How can a small protein grip a surface that is partly greasy helix and partly β-strand? Nonpolar side chains need to be shielded from water, the strand's backbone needs hydrogen-bond partners, and arginines at the margins add charge. This is the problem posed by a site on an SDR family NAD(P)-dependent oxidoreductase from Gammaproteobacteria.

The target sequence, which may be just one domain of the enzyme, is: VPLQDYERAAWDRVIAVNLTAVYAVSRIFVPGMKQRKSGRIINIASVAGVRGLADGSAYGASKAGVIGFSIGLSKELVADGISVN

The starting design, a 68-residue minibinder, is: MSPEEVAEEVARRLSEEYDGADFNVFVIEDKDGKIVAVIVLVHKNGELLYIYLVDPETKEVLEVYDLQ

Computed backbone of the complex, before any changes:
């Protein structure tokens, strides 16, 4: 989809599914992993993701955002043997 | 059964209840690399609505987080 035709709602959908989701999952499940001092959350590209969630600039932005989030979070989790990918 | 196969089955079941939803999937591994949970997120219209925690062996829903 050309950028000028890329609706804001489509942008928001991609960001939510691919980037905000990582924050949401981490927030819920990382505390238990910290208590156990182990664990890894792994993003599996979704079963339904082939239905058009990987699209254009929003997808690229979300992937860069996940990398930045993971780096920021990992500094506080690495001592506990936890990772989020 | 692979985590992808578990996720696909769960997403298929949920798609019957959430028309037009988007799904993505995470897994949790323990320290030995064993998959101990499958996490399925349900989004609609760009909004994350539910997070399903699923037992990878039985495919039973263990918990649902309602983010509304």
């Amino acid at each position: 989809v050309p950028l000028q035709d890329y609706e804001r709602a489509a942008w928001d959908r991609v960001i939510a599914v691919n980037l905000t989701a990582v924050y949401a999952v981490s927030r819920i499940f990382v505390p238990g992993m910290k208590q156990r001092k182990s664990g890894r959350i792994i993003n599996i590209a979704s079963v339904a993701g082939v239905r058009g969630l990987a699209d254009g600039s929003a997808y690229g932005a979300s992937k860069a955002g996940v990398i930045g989030f993971s780096i920021g979070l990992s500094k506080e989790l690495v001592a506990d043997g936890i990772s989020v990918n | 059964m692979s985590p992808e196969e578990v996720a696909e089955e769960v997403a298929r079941r949920l798609s019957e209840e959430y028309d037009g939803a988007d799904f993505n999937v995470f897994v949790i591994e323990d320290k030995d690399g064993k998959i101990v949970a499958v996490i399925v997120l349900v989004h609609k219209n760009g909004e994350l609505l539910y997070i399903y925690l699923v037992d990878p062996e039985t495919k039973e829903v263990l918990e649902v987080y309602d983010l509304q």

All structures and effects described here come from computation, and none has been measured in an experiment. Each variant is built on the baseline, meaning the best design so far, and is compared with it. In the starting model, the binder's first strand pairs with a target strand, while one face of its sheet lies against a helical stretch of the target.

## Variant 1: D22E

What happens when D22E lengthens an acidic side chain on the binder's first strand?

Predicted binding is essentially unchanged. Binder D22 forms a salt bridge with target R13 and rests against target R13 and L53. E22 keeps the bridge but shifts its packing to target G49 and V50. Either acid apparently reaches the arginine, and the baseline retains D22.

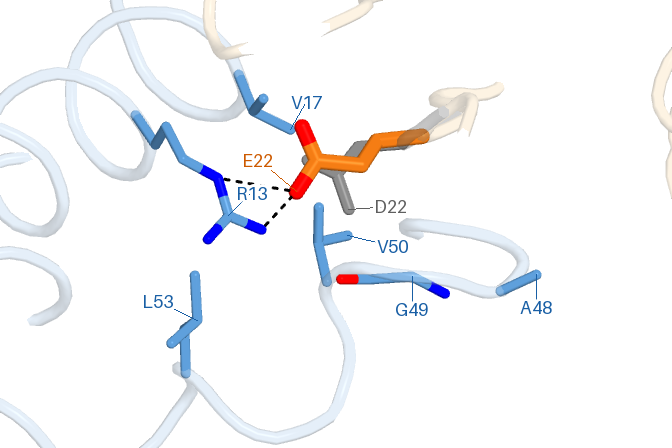
D22E near target R13, G49, V50 and L53, with the old side chain in gray, the new one in orange and target residues in blue. Throughout, dashed lines are the polar contacts of just the one model drawn; the text counts only contacts that most of the models share.

## Variant 2: E8F and I39F

How does the binder fare with two new aromatic rings, E8F on its first helix and I39F on its second strand?

The pair is predicted to diminish binding sharply and is dropped. Binder E8 has no lasting contact, whereas I39 sits against target V25 and F29. The variant cannot be placed reliably on the target. A ring at position 39 might crowd the helix, but its effect cannot be separated from that of E8F.

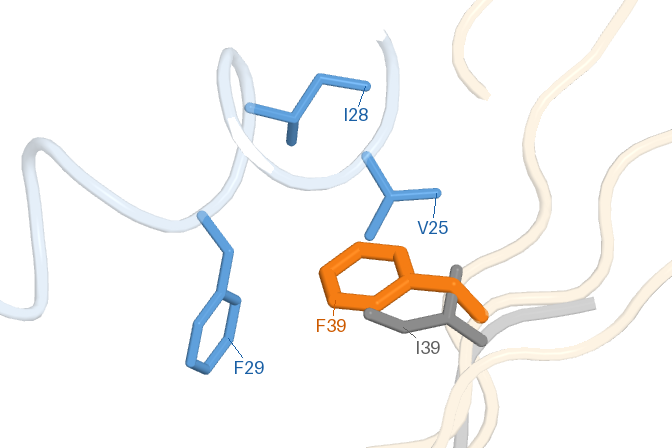
I39F beside target V25, I28 and F29.

## Variant 3: E29L

Does it matter if E29L removes a charge from the binder's first strand?

Binding is predicted to stay about level. Like the glutamate, L29 makes a backbone hydrogen bond with target R40 and leans on target I42. The bond needs no particular side chain, and leucine can plausibly stand in for the hydrocarbon part of glutamate. The baseline keeps E29.

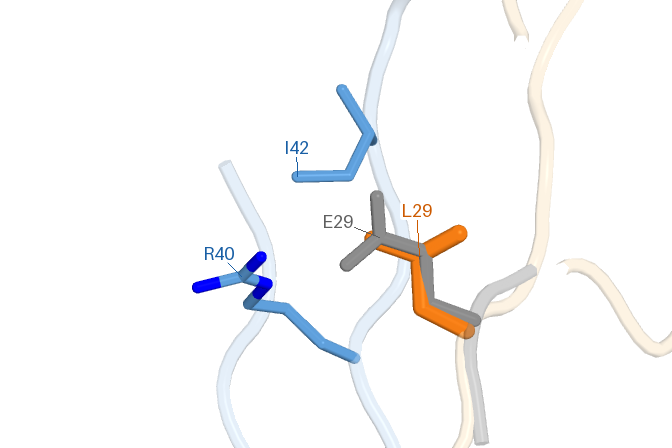
E29L next to target R40 and I42.

## Variant 4: I28V and H43T

What follows from shortening side chains on the binder's first and second strands with I28V and H43T?

Together they are predicted to diminish binding greatly, so neither is kept. In the baseline, binder I28 touches target F29 and M33, and binder H43 touches target V17. Shorter residues may fall short of these nonpolar partners, although there is no dependable structure to confirm this or to divide the blame.

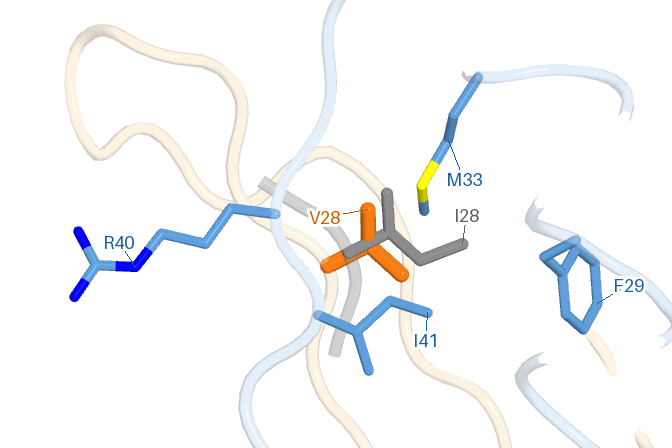
I28V among target F29, M33, R40 and I41.

## Variant 5: E29G and L53I

Suppose E29G on the binder's first strand is combined with L53I on its third. What is the effect?

Predicted binding is much diminished, and the baseline stands. Binder E29 normally pairs with target R40 and lies against I42, while binder L53 meets target F29. How the variant sits is uncertain. Since leucine is tolerated at 29, the lost charge is an unlikely cause. Glycine may loosen the strand, or the branching of isoleucine may fit poorly at 53.

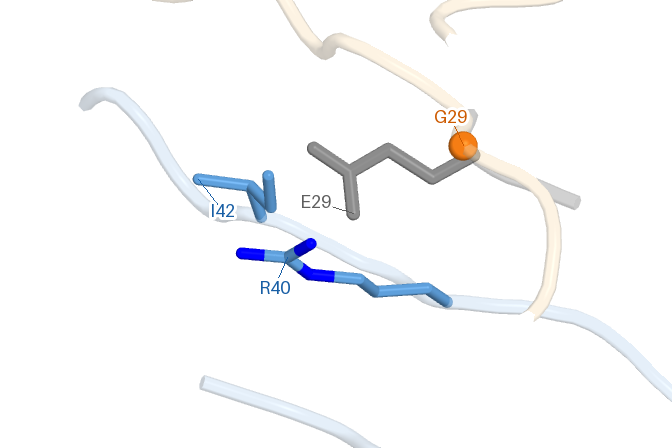
E29G with target R40 and I42.

## Variant 6: F26S and V27A

What do the neighbouring substitutions F26S and V27A do in the middle of the binder's first strand?

They are predicted to diminish binding and are not carried forward. Binder F26 nestles between the target's helix (A21, V22, V25) and strand (I41, I42, N43). Binder V27 bonds to the backbone of target I42 and touches I42 and I44. No clear arrangement emerges for the variant, but both substitutions remove nonpolar bulk, probably leaving gaps.

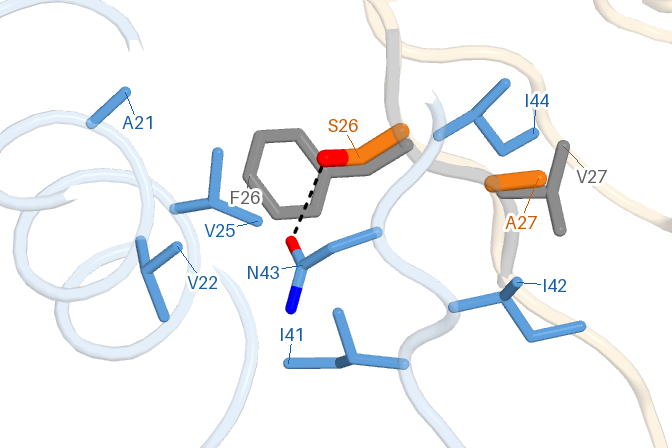
F26S and V27A facing target A21, V22, V25 and I41 through I44.

## Variant 7: H43G

How does H43G, alone on the binder's second strand, affect the design?

This single substitution is predicted to diminish binding severely, and H43 stays. Glycine has no side chain to replace the histidine's contact with target V17, and it also favors strands poorly. Either loss could explain why the model no longer settles on a convincing complex.

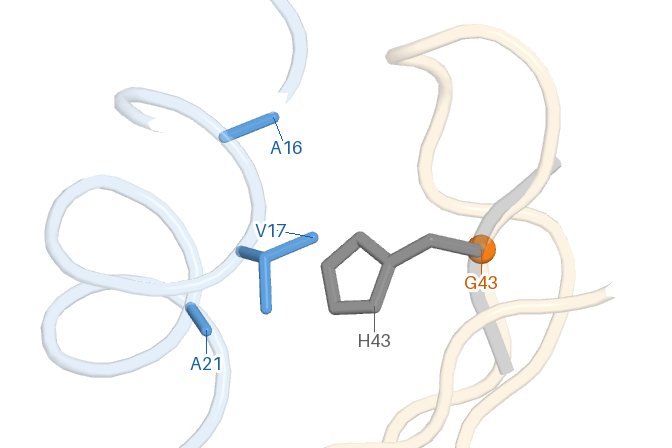
H43G overlaid on the baseline's pose, near target A16, V17 and A21.

## Variant 8: A7S and F26R

What comes of pairing A7S on the binder's first helix with F26R on its first strand?

The combination is predicted to diminish binding steeply and is set aside. Binder A7 only grazes target V47, whereas F26 occupies the largely nonpolar groove between helix and strand. Burying arginine's charge there would be costly. That makes F26R the likelier cause, though it is not tested alone and the variant's placement is unreliable.

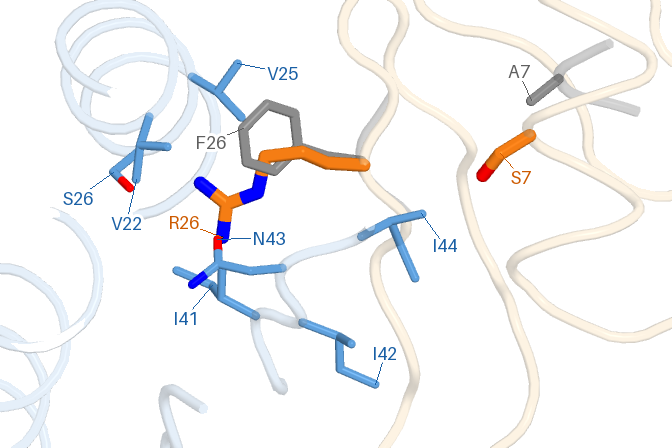
F26R and A7S, with target residues including V22, V25, I41 and I44.

## Variant 9: F26E and Y65I

What if the binder takes an acid, F26E, along with Y65I on its fourth strand?

Modelled binding is greatly diminished, leaving the baseline as it is. Glutamate would bring a charge into the groove that F26 fills, and Y65I removes a ring that covers target I28 and F29. Both could weaken the nonpolar contact, but the resulting structure is too uncertain to tell.

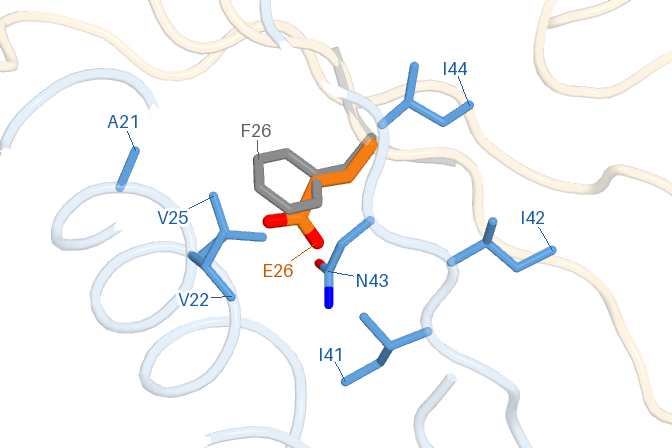
F26E amid target A21, V22, V25 and I41 through I44.

## Variant 10: F26N

How does the binder respond to a neutral amide, F26N, with nothing else changed?

F26N is predicted to diminish binding by a wide margin and is discarded. No trustworthy complex results, and this time position 26 alone is responsible. Asparagine is smaller and more polar than phenylalanine, so it probably cannot replace the ring against target V22, V25 and I41. The loss does not require a charge.

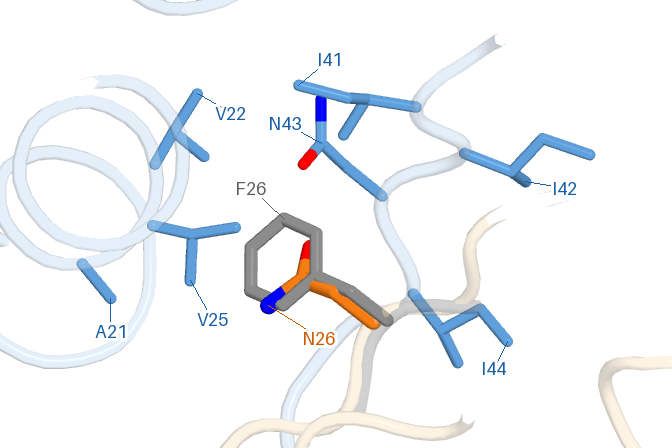
F26N with target A21, V22, V25 and strand residues I41 through I44.

## Variant 11: E4A and F26L

What is the result of E4A on the binder's first helix together with the nonpolar F26L?

These too are predicted to diminish binding strongly, and neither is adopted. Alanine trims the side chain with which binder E4 reaches target I44, and leucine lacks the broad, flat ring of F26. Greasiness alone may be insufficient in the groove, but the second substitution and a poorly defined complex leave that open.

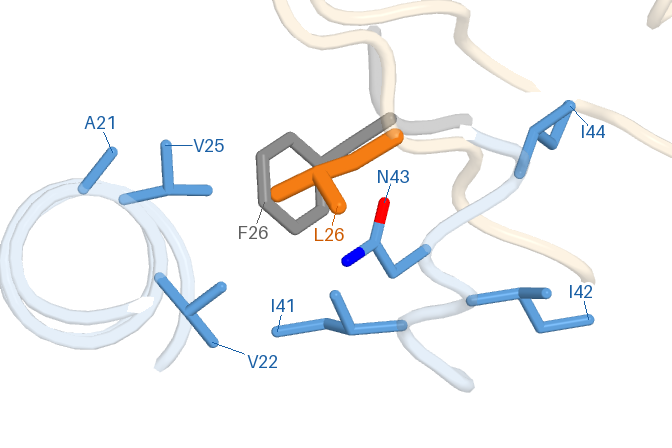
F26L near target A21, V22, V25, I41 and N43.

## Variant 12: D19E

Does lengthening an acid in a binder loop, D19E, make a difference?

No appreciable change in binding is predicted. Neither aspartate nor glutamate holds a steady contact with the target, so the extra methylene seems to have nothing to act on. D19 remains in the baseline.

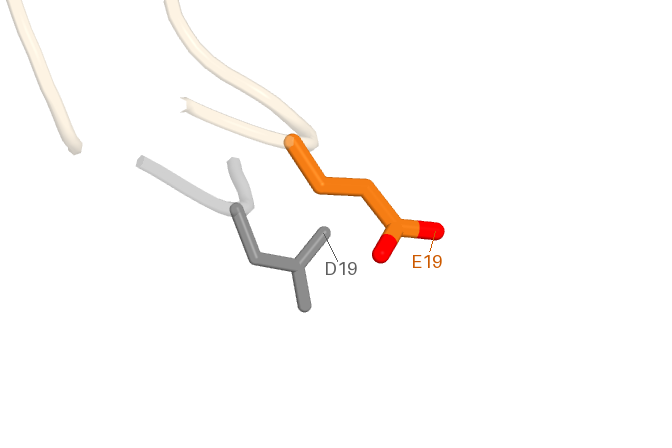
D19E, with no target residue close enough to be drawn.

## Variant 13: E29W

What happens when E29W puts an indole ring on the binder's first strand?

Tryptophan is predicted to diminish binding drastically, so E29 is retained. Glutamate and leucine both fit beside target I42 while their backbone pairs with target R40, but W29 gives no credible bound structure. The position evidently tolerates losing its charge, which suggests that the ring's bulk disturbs the strand pairing.

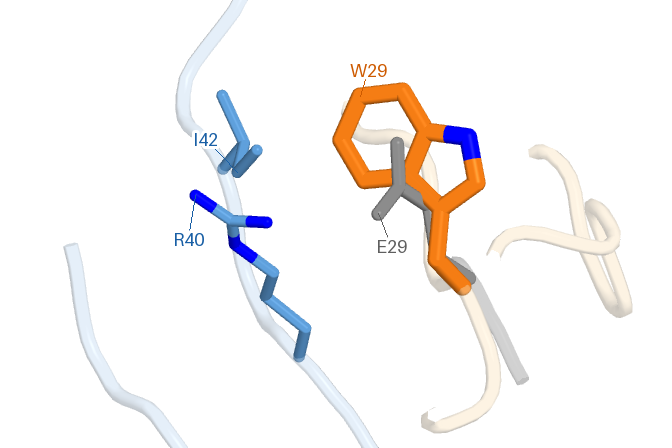
E29W alongside target R40 and I42.

## Variant 14: N24V and Y65W

How do N24V on the binder's first strand and Y65W on its fourth act together?

They are predicted to diminish binding heavily and are left behind. Binder N24 touches target V17 and hydrogen-bonds to its backbone, a bond that valine's side chain cannot make. Tryptophan may also be too large for the place of Y65 against target I28 and F29. With the variant's position unresolved, both explanations remain possible.

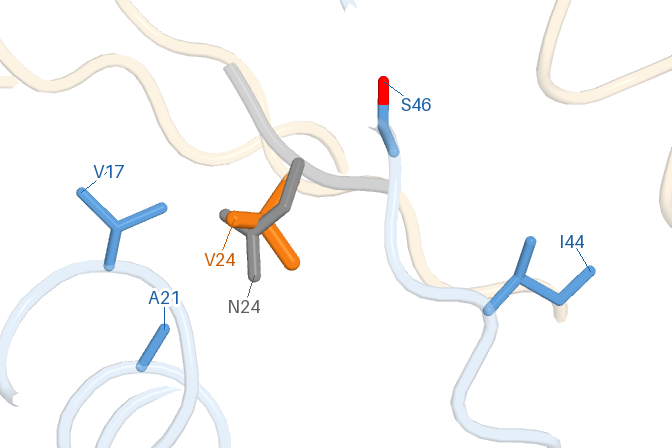
N24V near target V17, A21, I44 and S46.

## Variant 15: F26V and I28E

What is the effect of F26V and I28E, on the same face of the binder's first strand?

Computed binding is far lower, and the baseline is unchanged. Valine would fill less of the groove than F26, and glutamate would put a charge where binder I28 meets target F29 and M33. Either could be damaging, though the model offers no firm picture of the new contacts.

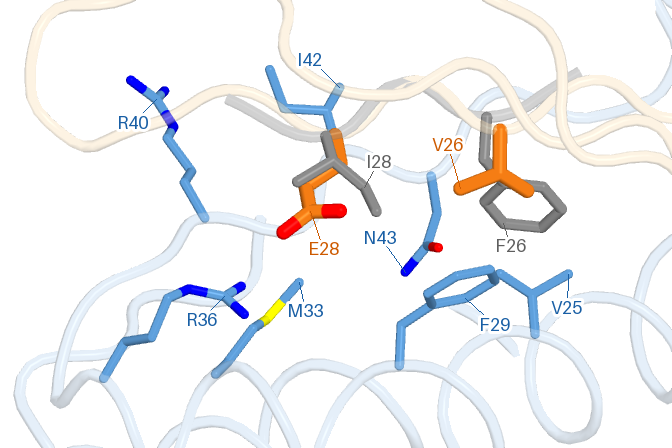
F26V and I28E, with target residues including V25, F29, M33 and I42.

## Variant 16: E4R and K31N

What follows when E4R reverses a charge on the binder's first helix and K31N removes one from a loop?

The pair is predicted to boost binding and becomes the new baseline. R4 preserves the contact with target I44 and adds a hydrogen bond to its backbone. Where K31 only brushes target S38, N31 settles against it, gaining hydrogen bonds with S38 and the backbone of target G39. These bonds may secure both ends of the paired strands, but neither substitution can be credited alone.

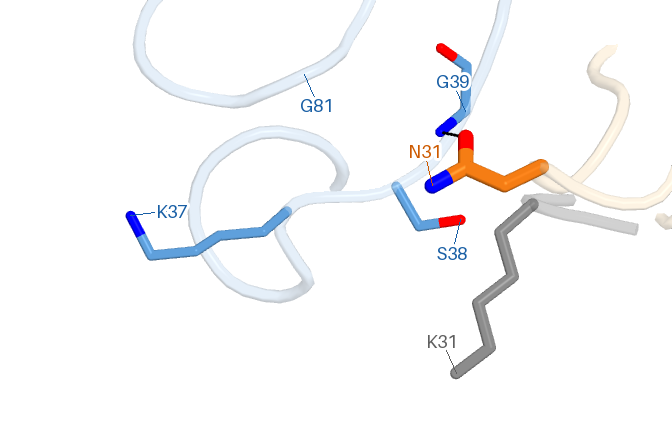
K31N beside target K37, S38, G39 and G81.

## Variant 17: H43F

What does exchanging one ring for another, H43F, do on the binder's second strand?

Phenylalanine is predicted to boost binding, and it joins R4 and N31 in the baseline. Histidine touches only target V17, whereas F43 spreads across target A16, V17 and A21. A larger, less polar ring seems to suit this patch, consistent with the losses for glycine and for the variant containing threonine.

Nearby contacts shift as well. Binder D22 now rests on target V17 while binder N24 stops doing so, and binder N24 and the backbone of binder V25 gain hydrogen bonds to target N43.

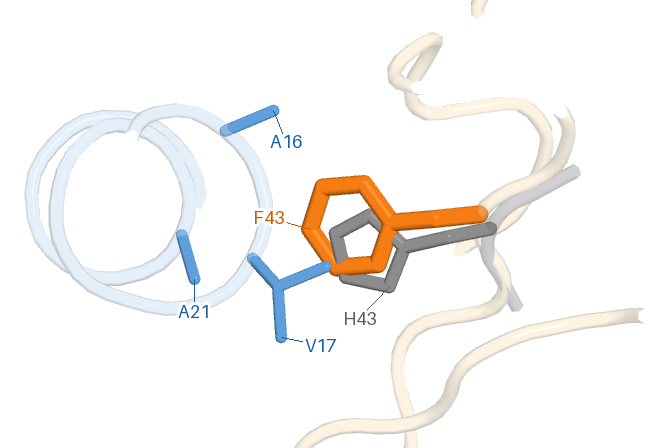
H43F with target A16, V17 and A21.

## Variant 18: F23V and L41P

How does the binder fare with F23V on its first strand and L41P on its second?

This combination is predicted to boost binding, and both substitutions are carried forward. V23 keeps the backbone hydrogen bond that F23 makes with target V47 and adds packing against that residue. P41 touches target A21 and V25 just as leucine does, and binder I51 gains a contact with target V25. Closer packing may account for the gain, although neither substitution is isolated. Proline usually disrupts strands, and the contacts do not explain why it is accepted here.

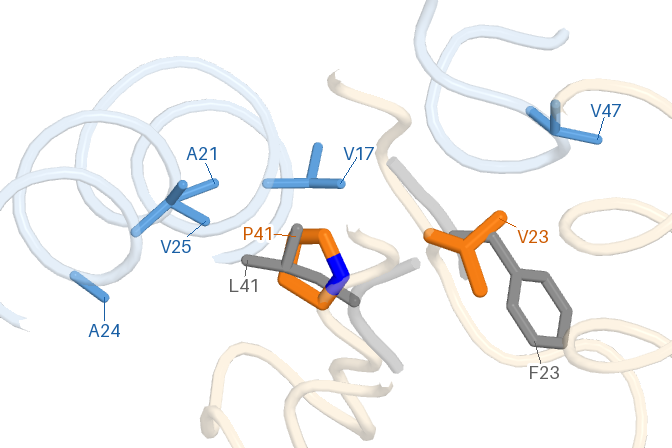
F23V and L41P, with target V17, A21, A24, V25 and V47.

## What the target asks of a binder

The best design carries E4R, F23V, K31N, L41P and H43F, which together are predicted to boost binding greatly over the start, and its interface is modelled with confidence.

Its sequence is: MSPREVAEEVARRLSEEYDGADVNVFVIEDNDGKIVAVIVPVFKNGELLYIYLVDPETKEVLEVYDLQ

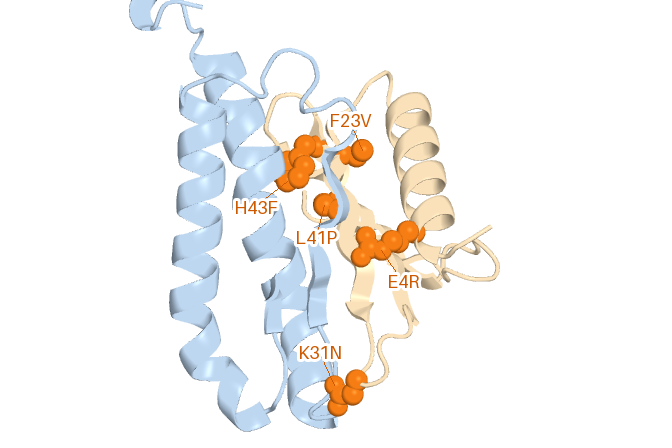
The whole final complex, with the target in pale blue, the binder in pale orange and side chains that differ from the start as orange spheres.

The predictions favor a binder strand whose backbone, at positions 23, 25, 27 and 29, pairs with the target between R40 and V47. At its centre they favor phenylalanine at binder position 26, filling the groove between helix and strand. Every variant that replaces it loses predicted binding, though only asparagine is tested alone.

Against the target's helical surface, the preferred face is nonpolar. Binder F43 covers target A16, V17 and A21, and binder I28, I39, P41, I51, L53 and Y65 cover the stretch from target A21 to F29.

Polar side chains appear to serve best around this core. Either acid at binder position 22 pairs with target R13, binder N24 bonds to target V17 and N43, and binder N31 bonds to target S38 and G39. Binder R4 still lies against target I44 in the final model, although its hydrogen bond is no longer seen. R4 with N31, and V23 with P41, are supported only as pairs.

The predictions argue most directly against a small polar residue at binder position 26, glycine at 43 and tryptophan at 29. More tentatively, they discourage putting charges on the nonpolar face or shrinking the side chain at binder position 28.